Substitutions in a minibinder for a Rhodospirillales addiction module component

A tryptophan stands out at the binding site of this target, an addiction module component from Rhodospirillales. It shares the surface with a glutamate-rich helix, a proline-bearing loop, an arginine and a second loop that offers valine and leucine. The binder is a helical protein of 94 residues that meets the site with its first two helices.

Target sequence: MSDVPVPTRQEIVDLLQAVLEGNSSRLAAAEWAAEVQENIESEDPEAVDPEMWHLLRLAASLDVKSGEAYLHSDNDIRDWIEGRK

Starting binder: MARRRRRRRSNASLLRFIRRYVNRAIPKIEELIRGGGSRKEARAALRRFRENAEDVKEIIDAAGARDPDVKEEIERFYDLEDFLEELDRRLRAA

Modelled complex:
């Protein structure tokens, strides 16, 4: 078993909502997501919710820009939260 | 072609993203190749590293990588494929 806390899907959703509301930065969210990925990558597949892992992978690039704009728009984030992506 | 050094600010986020992944992934994969952790842990990590590598490729393609510093980090990322293949070989040989 892992010593690292494995986040729930809802915890990732709450983080994404905080980003939309301006209560968390995209950089902080992406750094946290990448760190979590690294900490849990060796975890038993049964211990990691695939929907949570999917959202975590999306969050890990929240800070990336294409030109002057973020690659992932606020609408993209809403789609992830609502399960449309 | 003209040099585009002034665009480093728009590429800095991509550079940070690639470095964030590569700087943490390669040493971990090297440790697993040397026998760190259980075989089950190494197999789980290999699967997830491959998924993450596909994500990185998609982000690089979408963001556009013209900065020399970003290109250098992309080369380190490509080296990751070799590390993943070596880990795979090690796990199959055991």
């Amino acid at each position: 078993m892992s010593d690292v806390p494995v986040p729930t899907r809802q915890e990732i959703v709450d983080l994404l909502q905080a980003v939309l509301e301006g209560n968390s930065s995209r950089l902080a969210a992406a750094e946290w997501a990448a760190e979590v990925q690294e900490n849990i990558e060796s975890e038993d597949p049964e211990a990691v919710d695939p929907e949570m892992w999917h959202l975590l992978r999306l969050a890990a690039s929240l800070d990336v820009k294409s030109g002057e704009a973020y690659l992932h728009s606020d609408n993209d984030i809403r789609d992830w939260i609502e399960g449309r992506k | 072609m003209a040099r585009r050094r002034r665009r480093r600010r728009s590429n800095a986020s991509l550079l940070r993203f690639i470095r964030r992944y590569v700087n943490r992934a390669i040493p971990k994969i090297e440790e697993l190749i040397r026998g760190g952790g259980s075989r089950k842990e190494a197999r789980a990590a290999l699967r997830r590293f491959r998924e993450n590598a596909e994500d990185v490729k998609e982000i690089i393609d979408a963001a556009g990588a013209r900065d020399p510093d970003v290109k250098e980090e992309i080369e380190r990322f490509y080296d990751l494929e070799d590390f993943l293949e070596e880990l795979d070989r090690r796990l199959r040989a055991a």

All structures and outcomes described here are predicted by a model, and none comes from an experiment. Each trial makes three substitutions in the reference, the best design up to that point. Target residues are labelled as such, and all others belong to the binder.

Trial 1. K40R, A45V and R48L alter helix 2. K40 forms a salt bridge with target D44, A45 makes a backbone hydrogen bond to target E41, and R48 bonds to the nearby backbone while resting on target E41 and W53. The variant ranks better and becomes the reference. R40 now pairs with target E46, V45 covers target P45, and L48 sits against target P45, V48 and W53. Nonpolar side chains probably suit this hydrophobic patch, though no substitution can be credited alone.

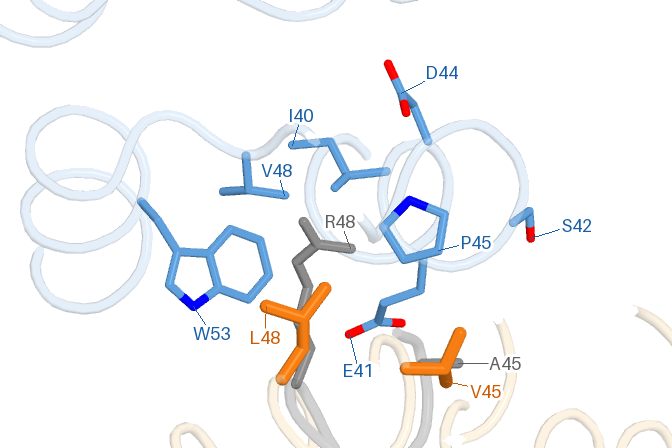
R48L and A45V near target P45, V48 and W53, with old side chains gray, new ones orange and target residues blue. Throughout, dashed lines are the polar contacts of just the one model drawn; only those that persist from model to model count as bonds in the text.

Trial 2. The substitutions are I33L, L48Y and A63L. I33 has no lasting target contact, L48 occupies the hydrophobic patch, and A63 has a backbone hydrogen bond with target S66. This design ranks far worse. The binder docks differently, with Y48 against target R57, L58 and H72 and neither new leucine engaged. Tyrosine may be too large for the place L48 held.

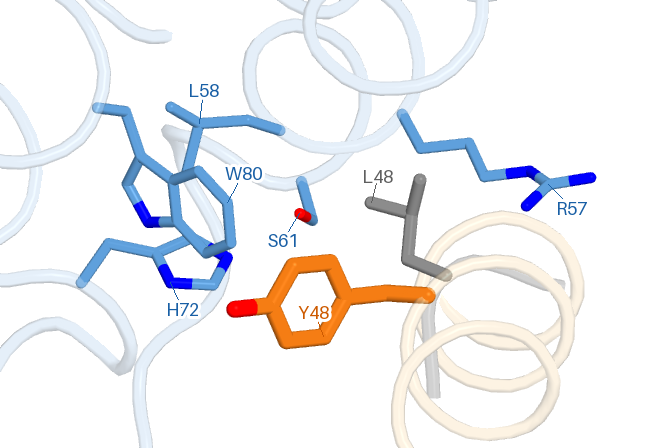
L48Y with target R57, L58 and H72, the reference overlaid on the variant's pose.

Trial 3. F17Y, E51Y and A63G come together. F17 lies on target A60, S61 and V64, E51 hydrogen-bonds to target W53, and A63 has its backbone bond with target S66. A much weaker binder is expected. In an altered pose, Y17 meets target K85, Y51 meets target H54 and R57, and G63 has no stable partner. Losing the bond to the tryptophan may contribute, as may glycine's tendency to loosen helices.

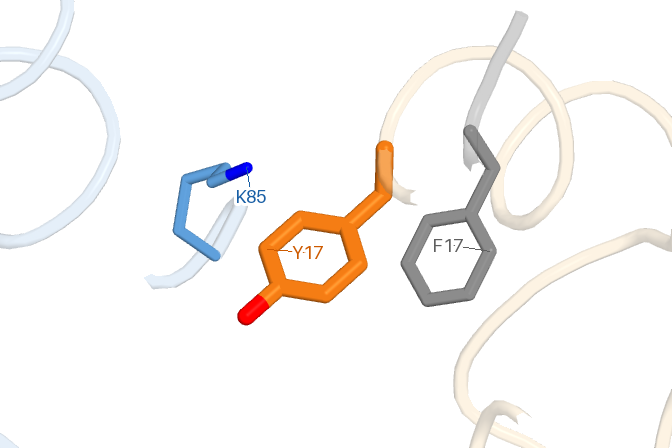
F17Y with target K85, the reference overlaid on the variant's pose.

Trial 4. Helix 1 receives R16P, F17P and R24L. R16 touches target L27 and pairs with target D63, F17 covers target V64, and R24 forms a salt bridge with target E41. The result ranks far below the reference. The binder shifts, leaving both prolines disengaged and L24 beside target S66 and L71. Proline cannot donate a backbone hydrogen bond, so two in a row probably disrupt the helix.

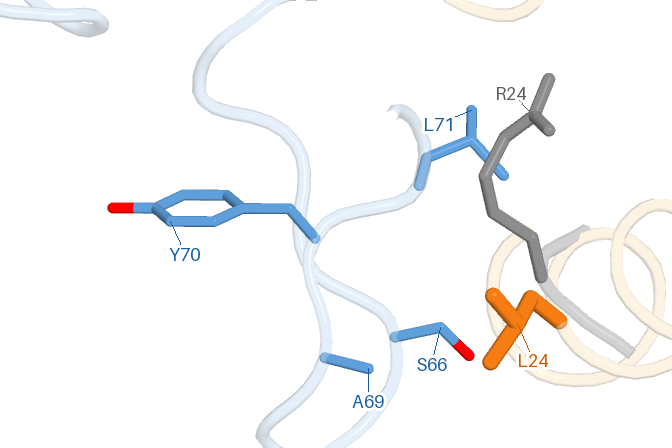
R24L with target S66 and L71, the reference overlaid on the variant's pose.

Trial 5. F17Q, R40N and A62S replace the ring on target V64, the arginine paired with target E46 and the alanine against target L71. The variant ranks far worse. Q17 and N40 only graze the old partners, although S62 gains a backbone hydrogen bond with target S66. The neutral amides probably replace neither the ring's nonpolar surface nor the arginine's charge.

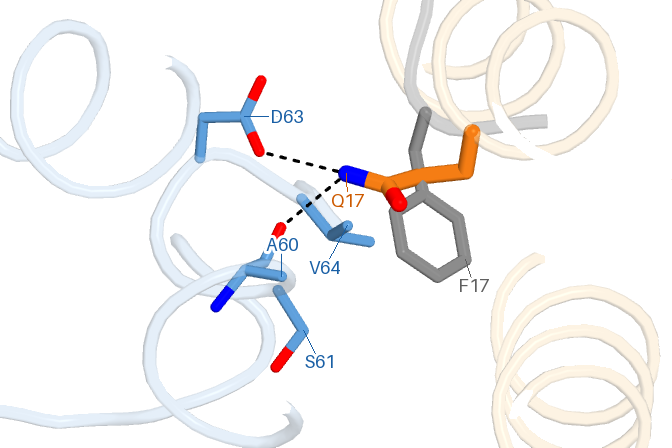
F17Q beside target A60, S61 and V64.

Trial 6. R40K, L48Y and N52Q affect the salt bridge to target E46, the hydrophobic patch and a hydrogen bond to target Q37, respectively. Predicted binding is much weaker. K40 has no steady partner, Q52 loses the hydrogen bond, and Y48 contacts target E41 and W53. A44 and V45 both leave target P45, suggesting that this end of helix 2 no longer sits snugly on the loop.

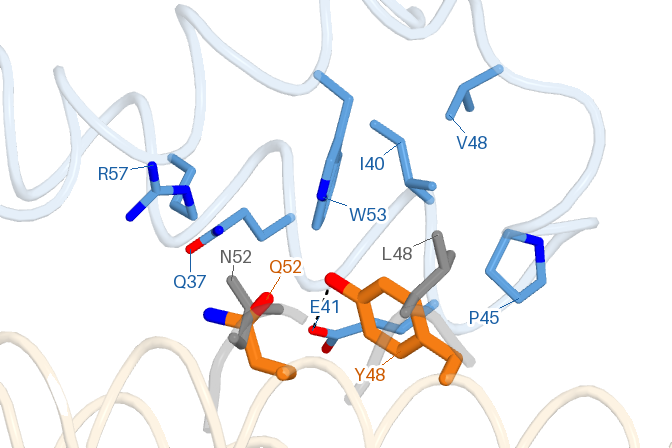
L48Y and N52Q among target Q37, E41, P45 and W53.

Trial 7. This trial combines K28R, F49N and A62R. K28 just brushes target E41 and S42, F49 leans on target E41, and A62 touches target L71. The design ranks better, and all three substitutions carry forward into the new reference. R28 hydrogen-bonds to the backbone of target E41, N49 bonds to that same glutamate, and R62 lies along target L71 while bonding to its backbone. E51 also gains a salt bridge with target R57. Together, these polar contacts plausibly explain the gain.

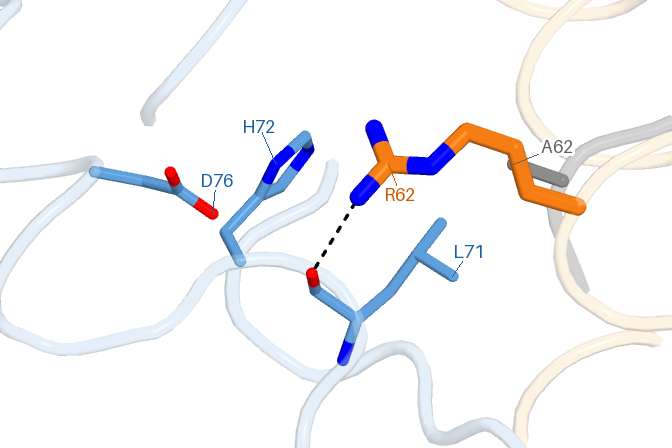
A62R beside target L71, H72 and D76.

Trial 8. S10A, E41F and E51L are made together. S10 skims target G67, the binder's E41 rests on target P45, and E51 bonds to target W53 and R57. The ranking is far worse. A10 and F41 keep similar contacts, while L51 touches both former partners but loses the carboxylate's hydrogen bond and salt bridge. That loss is the likeliest cause, although R28 also gives up its backbone bond.

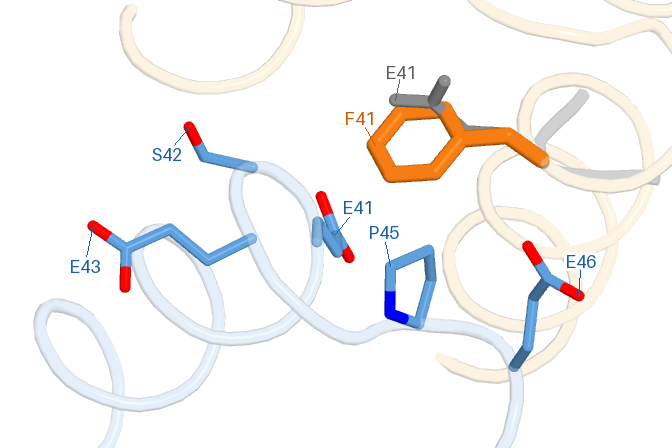
Binder substitution E41F near target S42, P45 and E46.

Trial 9. E41F now accompanies N49L and E72R. In the reference, E41 touches target P45, N49 hydrogen-bonds to target E41, and E72 on helix 3 has no regular target contact. The variant ranks about the same, so the reference stays. F41 remains on the proline, L49 loses the hydrogen bond, and R28 trades its backbone bond for a salt bridge with target E38. F41 thus seems tolerated, which strengthens the suspicion of E51L in trial 8.

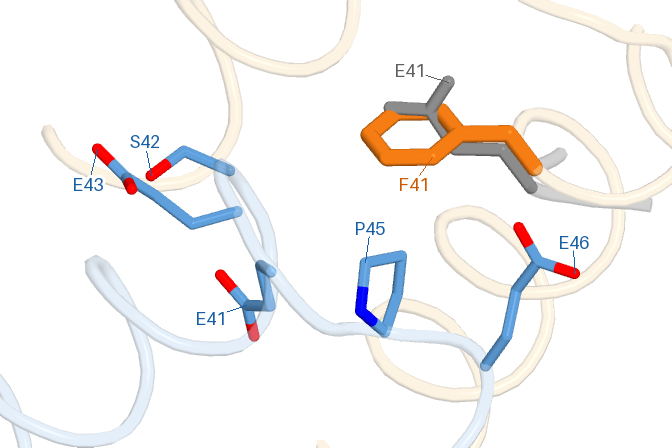
Binder substitution E41F beside target E43, P45 and E46.

Trial 10. F17Y, L48Y and R62E change the ring on target S61 and V64, the leucine in the hydrophobic patch and the arginine bonded to target L71. This is expected to be a much weaker binder. Y17 keeps the old contacts, but Y48 loses target V48, V45 leaves target P45, and E62 lacks the backbone bond. Every design with Y48 has fared badly, which suggests a poor fit, though it never appears alone.

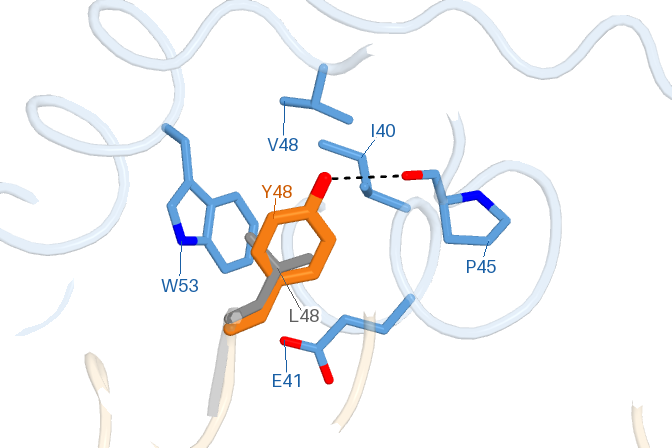
L48Y among target E41, P45, V48 and W53.

Trial 11. S10L, L14S and A63M alter residues that lightly touch the target's second loop: S10 at target G67, L14 at target V64, and A63 around target S66. The design ranks far worse. L10 settles on target G67, S14 stays marginal, M63 is disengaged, and R62 loses its backbone bond. These modest changes do not readily explain so large a drop.

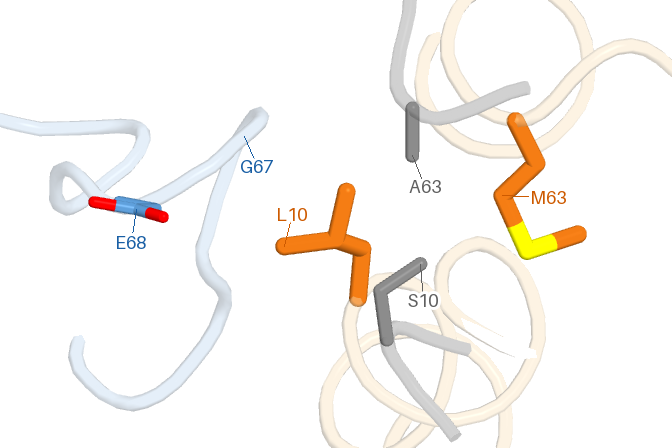
A63M and S10L with target G67 and E68, the reference overlaid on the variant's pose.

Trial 12. The substitutions are R24A, S38D and A63S. R24 bonds to target Q37 and E41 and lies on target E38, while S38 grazes target E46 and A63 grazes the second loop. The variant ranks worse. A24 retains only target E38, S63 has no firm contact, and D38 puts a negative charge near target E46. A lost salt bridge and added repulsion probably both count against it.

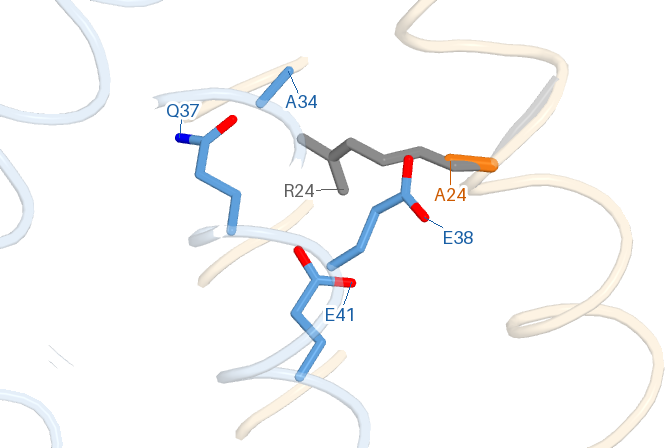
R24A opposite target Q37, E38 and E41.

Trial 13. L14E, R24E and V45A replace a leucine that skims target V64, the arginine paired with target E41 and the valine on target P45. Far weaker binding is predicted. The binder cannot be placed reliably, so its new contacts are unknown. Repulsion between E24 and the target's glutamates is one reasonable guess.

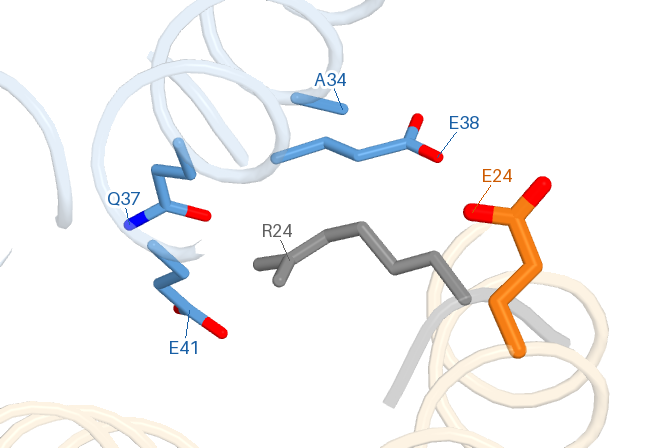
R24E with target Q37, E38 and E41, the variant overlaid on the reference's pose.

Trial 14. Here the binder takes F17Y, R20W and A63T. F17 covers target S61 and V64, and A63 is peripheral. R20 crosses target A30 and A34, bonds to the backbone of target A60 and pairs with target D63. The result ranks worse. Y17 keeps the ring's contacts and T63 reaches target L71, while W20 lies on target A34 and Q37. Its bulk apparently cannot make up for the arginine's polar bonds.

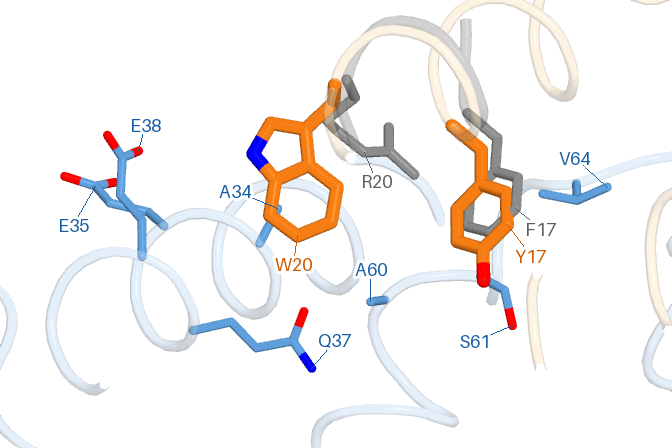
R20W and F17Y near target A34, Q37, S61 and V64.

Trial 15. R24Q, V45T and A63Y act on the arginine bonded to target Q37 and E41, the valine on target P45 and the alanine bordering the second loop. This combination ranks far worse. Q24 keeps only target E38, T45 scarcely reaches the proline, and Y63 meets target S66 and L71 as R62 loses its backbone bond. Removing a positive charge and making position 45 more polar are both plausible costs.

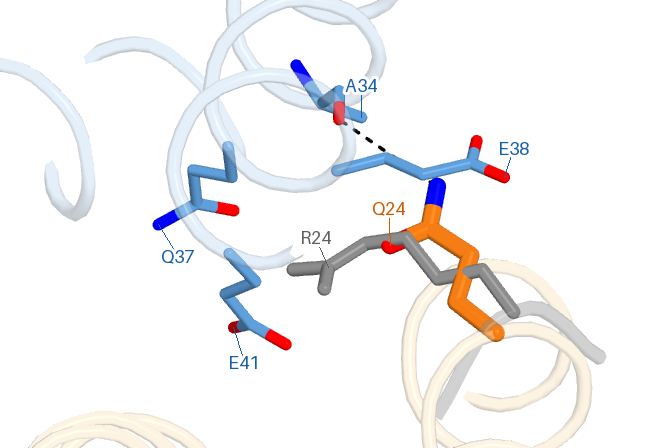
R24Q opposite target Q37, E38 and E41.

Trial 16. R28F, E41T and A63L replace the arginine bonded to the backbone of target E41, the glutamate on target P45 and the peripheral alanine. The ranking is essentially unchanged, and the reference is kept. F28 rests on target E41, T41 adds hydrogen bonds to target E46, and L63 touches target S66, while I59 leaves target V64 and R62 loses its backbone bond. Gains and losses may cancel. A63L therefore looks an unlikely sole cause of the drop in trial 2.

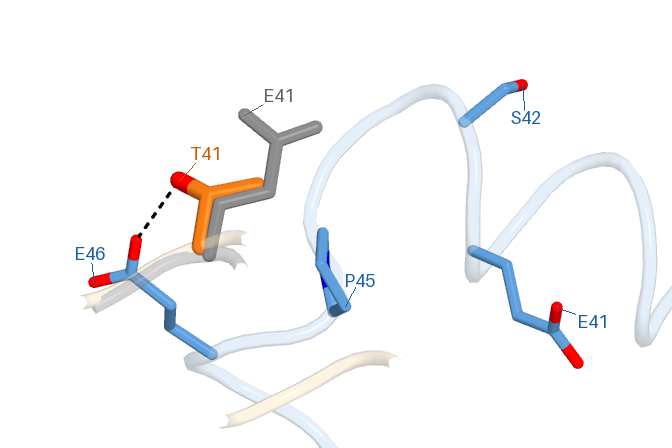
Binder substitution E41T beside target P45 and E46.

The best design overall comes from trial 7. It ranks better than the start, has a confidently predicted interface, and carries K28R, K40R, A45V, R48L, F49N and A62R.

Final binder: MARRRRRRRSNASLLRFIRRYVNRAIPRIEELIRGGGSRREARAVLRLNRENAEDVKEIIDRAGARDPDVKEEIERFYDLEDFLEELDRRLRAA

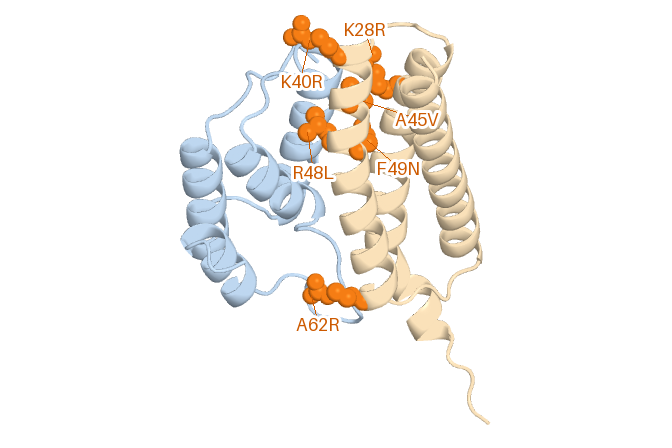
The final complex, with the target pale blue, the binder pale orange and side chains that differ from the start as orange spheres.

Because substitutions always come in groups, preferences at single positions are inferences. On helix 1, the predictions favor arginines facing acidic residues, R16 and R20 toward target D63 and R24 toward target E41, with phenylalanine at 17 covering target S61 and V64. On helix 2, they favor aliphatic V45 and L48 over the patch of target P45, V48 and W53, flanked by R40 for target E46 and E51 for target W53 and R57. N52, D55 and I59 add a hydrogen bond, a salt bridge and nonpolar packing, respectively, although the last two are never varied.

R28, N49 and R62 are favored as a set, yet their individual hydrogen bonds appear replaceable, and binder position 41 accepts quite different side chains. The predictions disfavor designs with tyrosine at 48 or 17, prolines within helix 1, polar replacements for F17 or V45, loss of the charge at 20, 24 or 51, or new acidic residues facing the target's glutamates.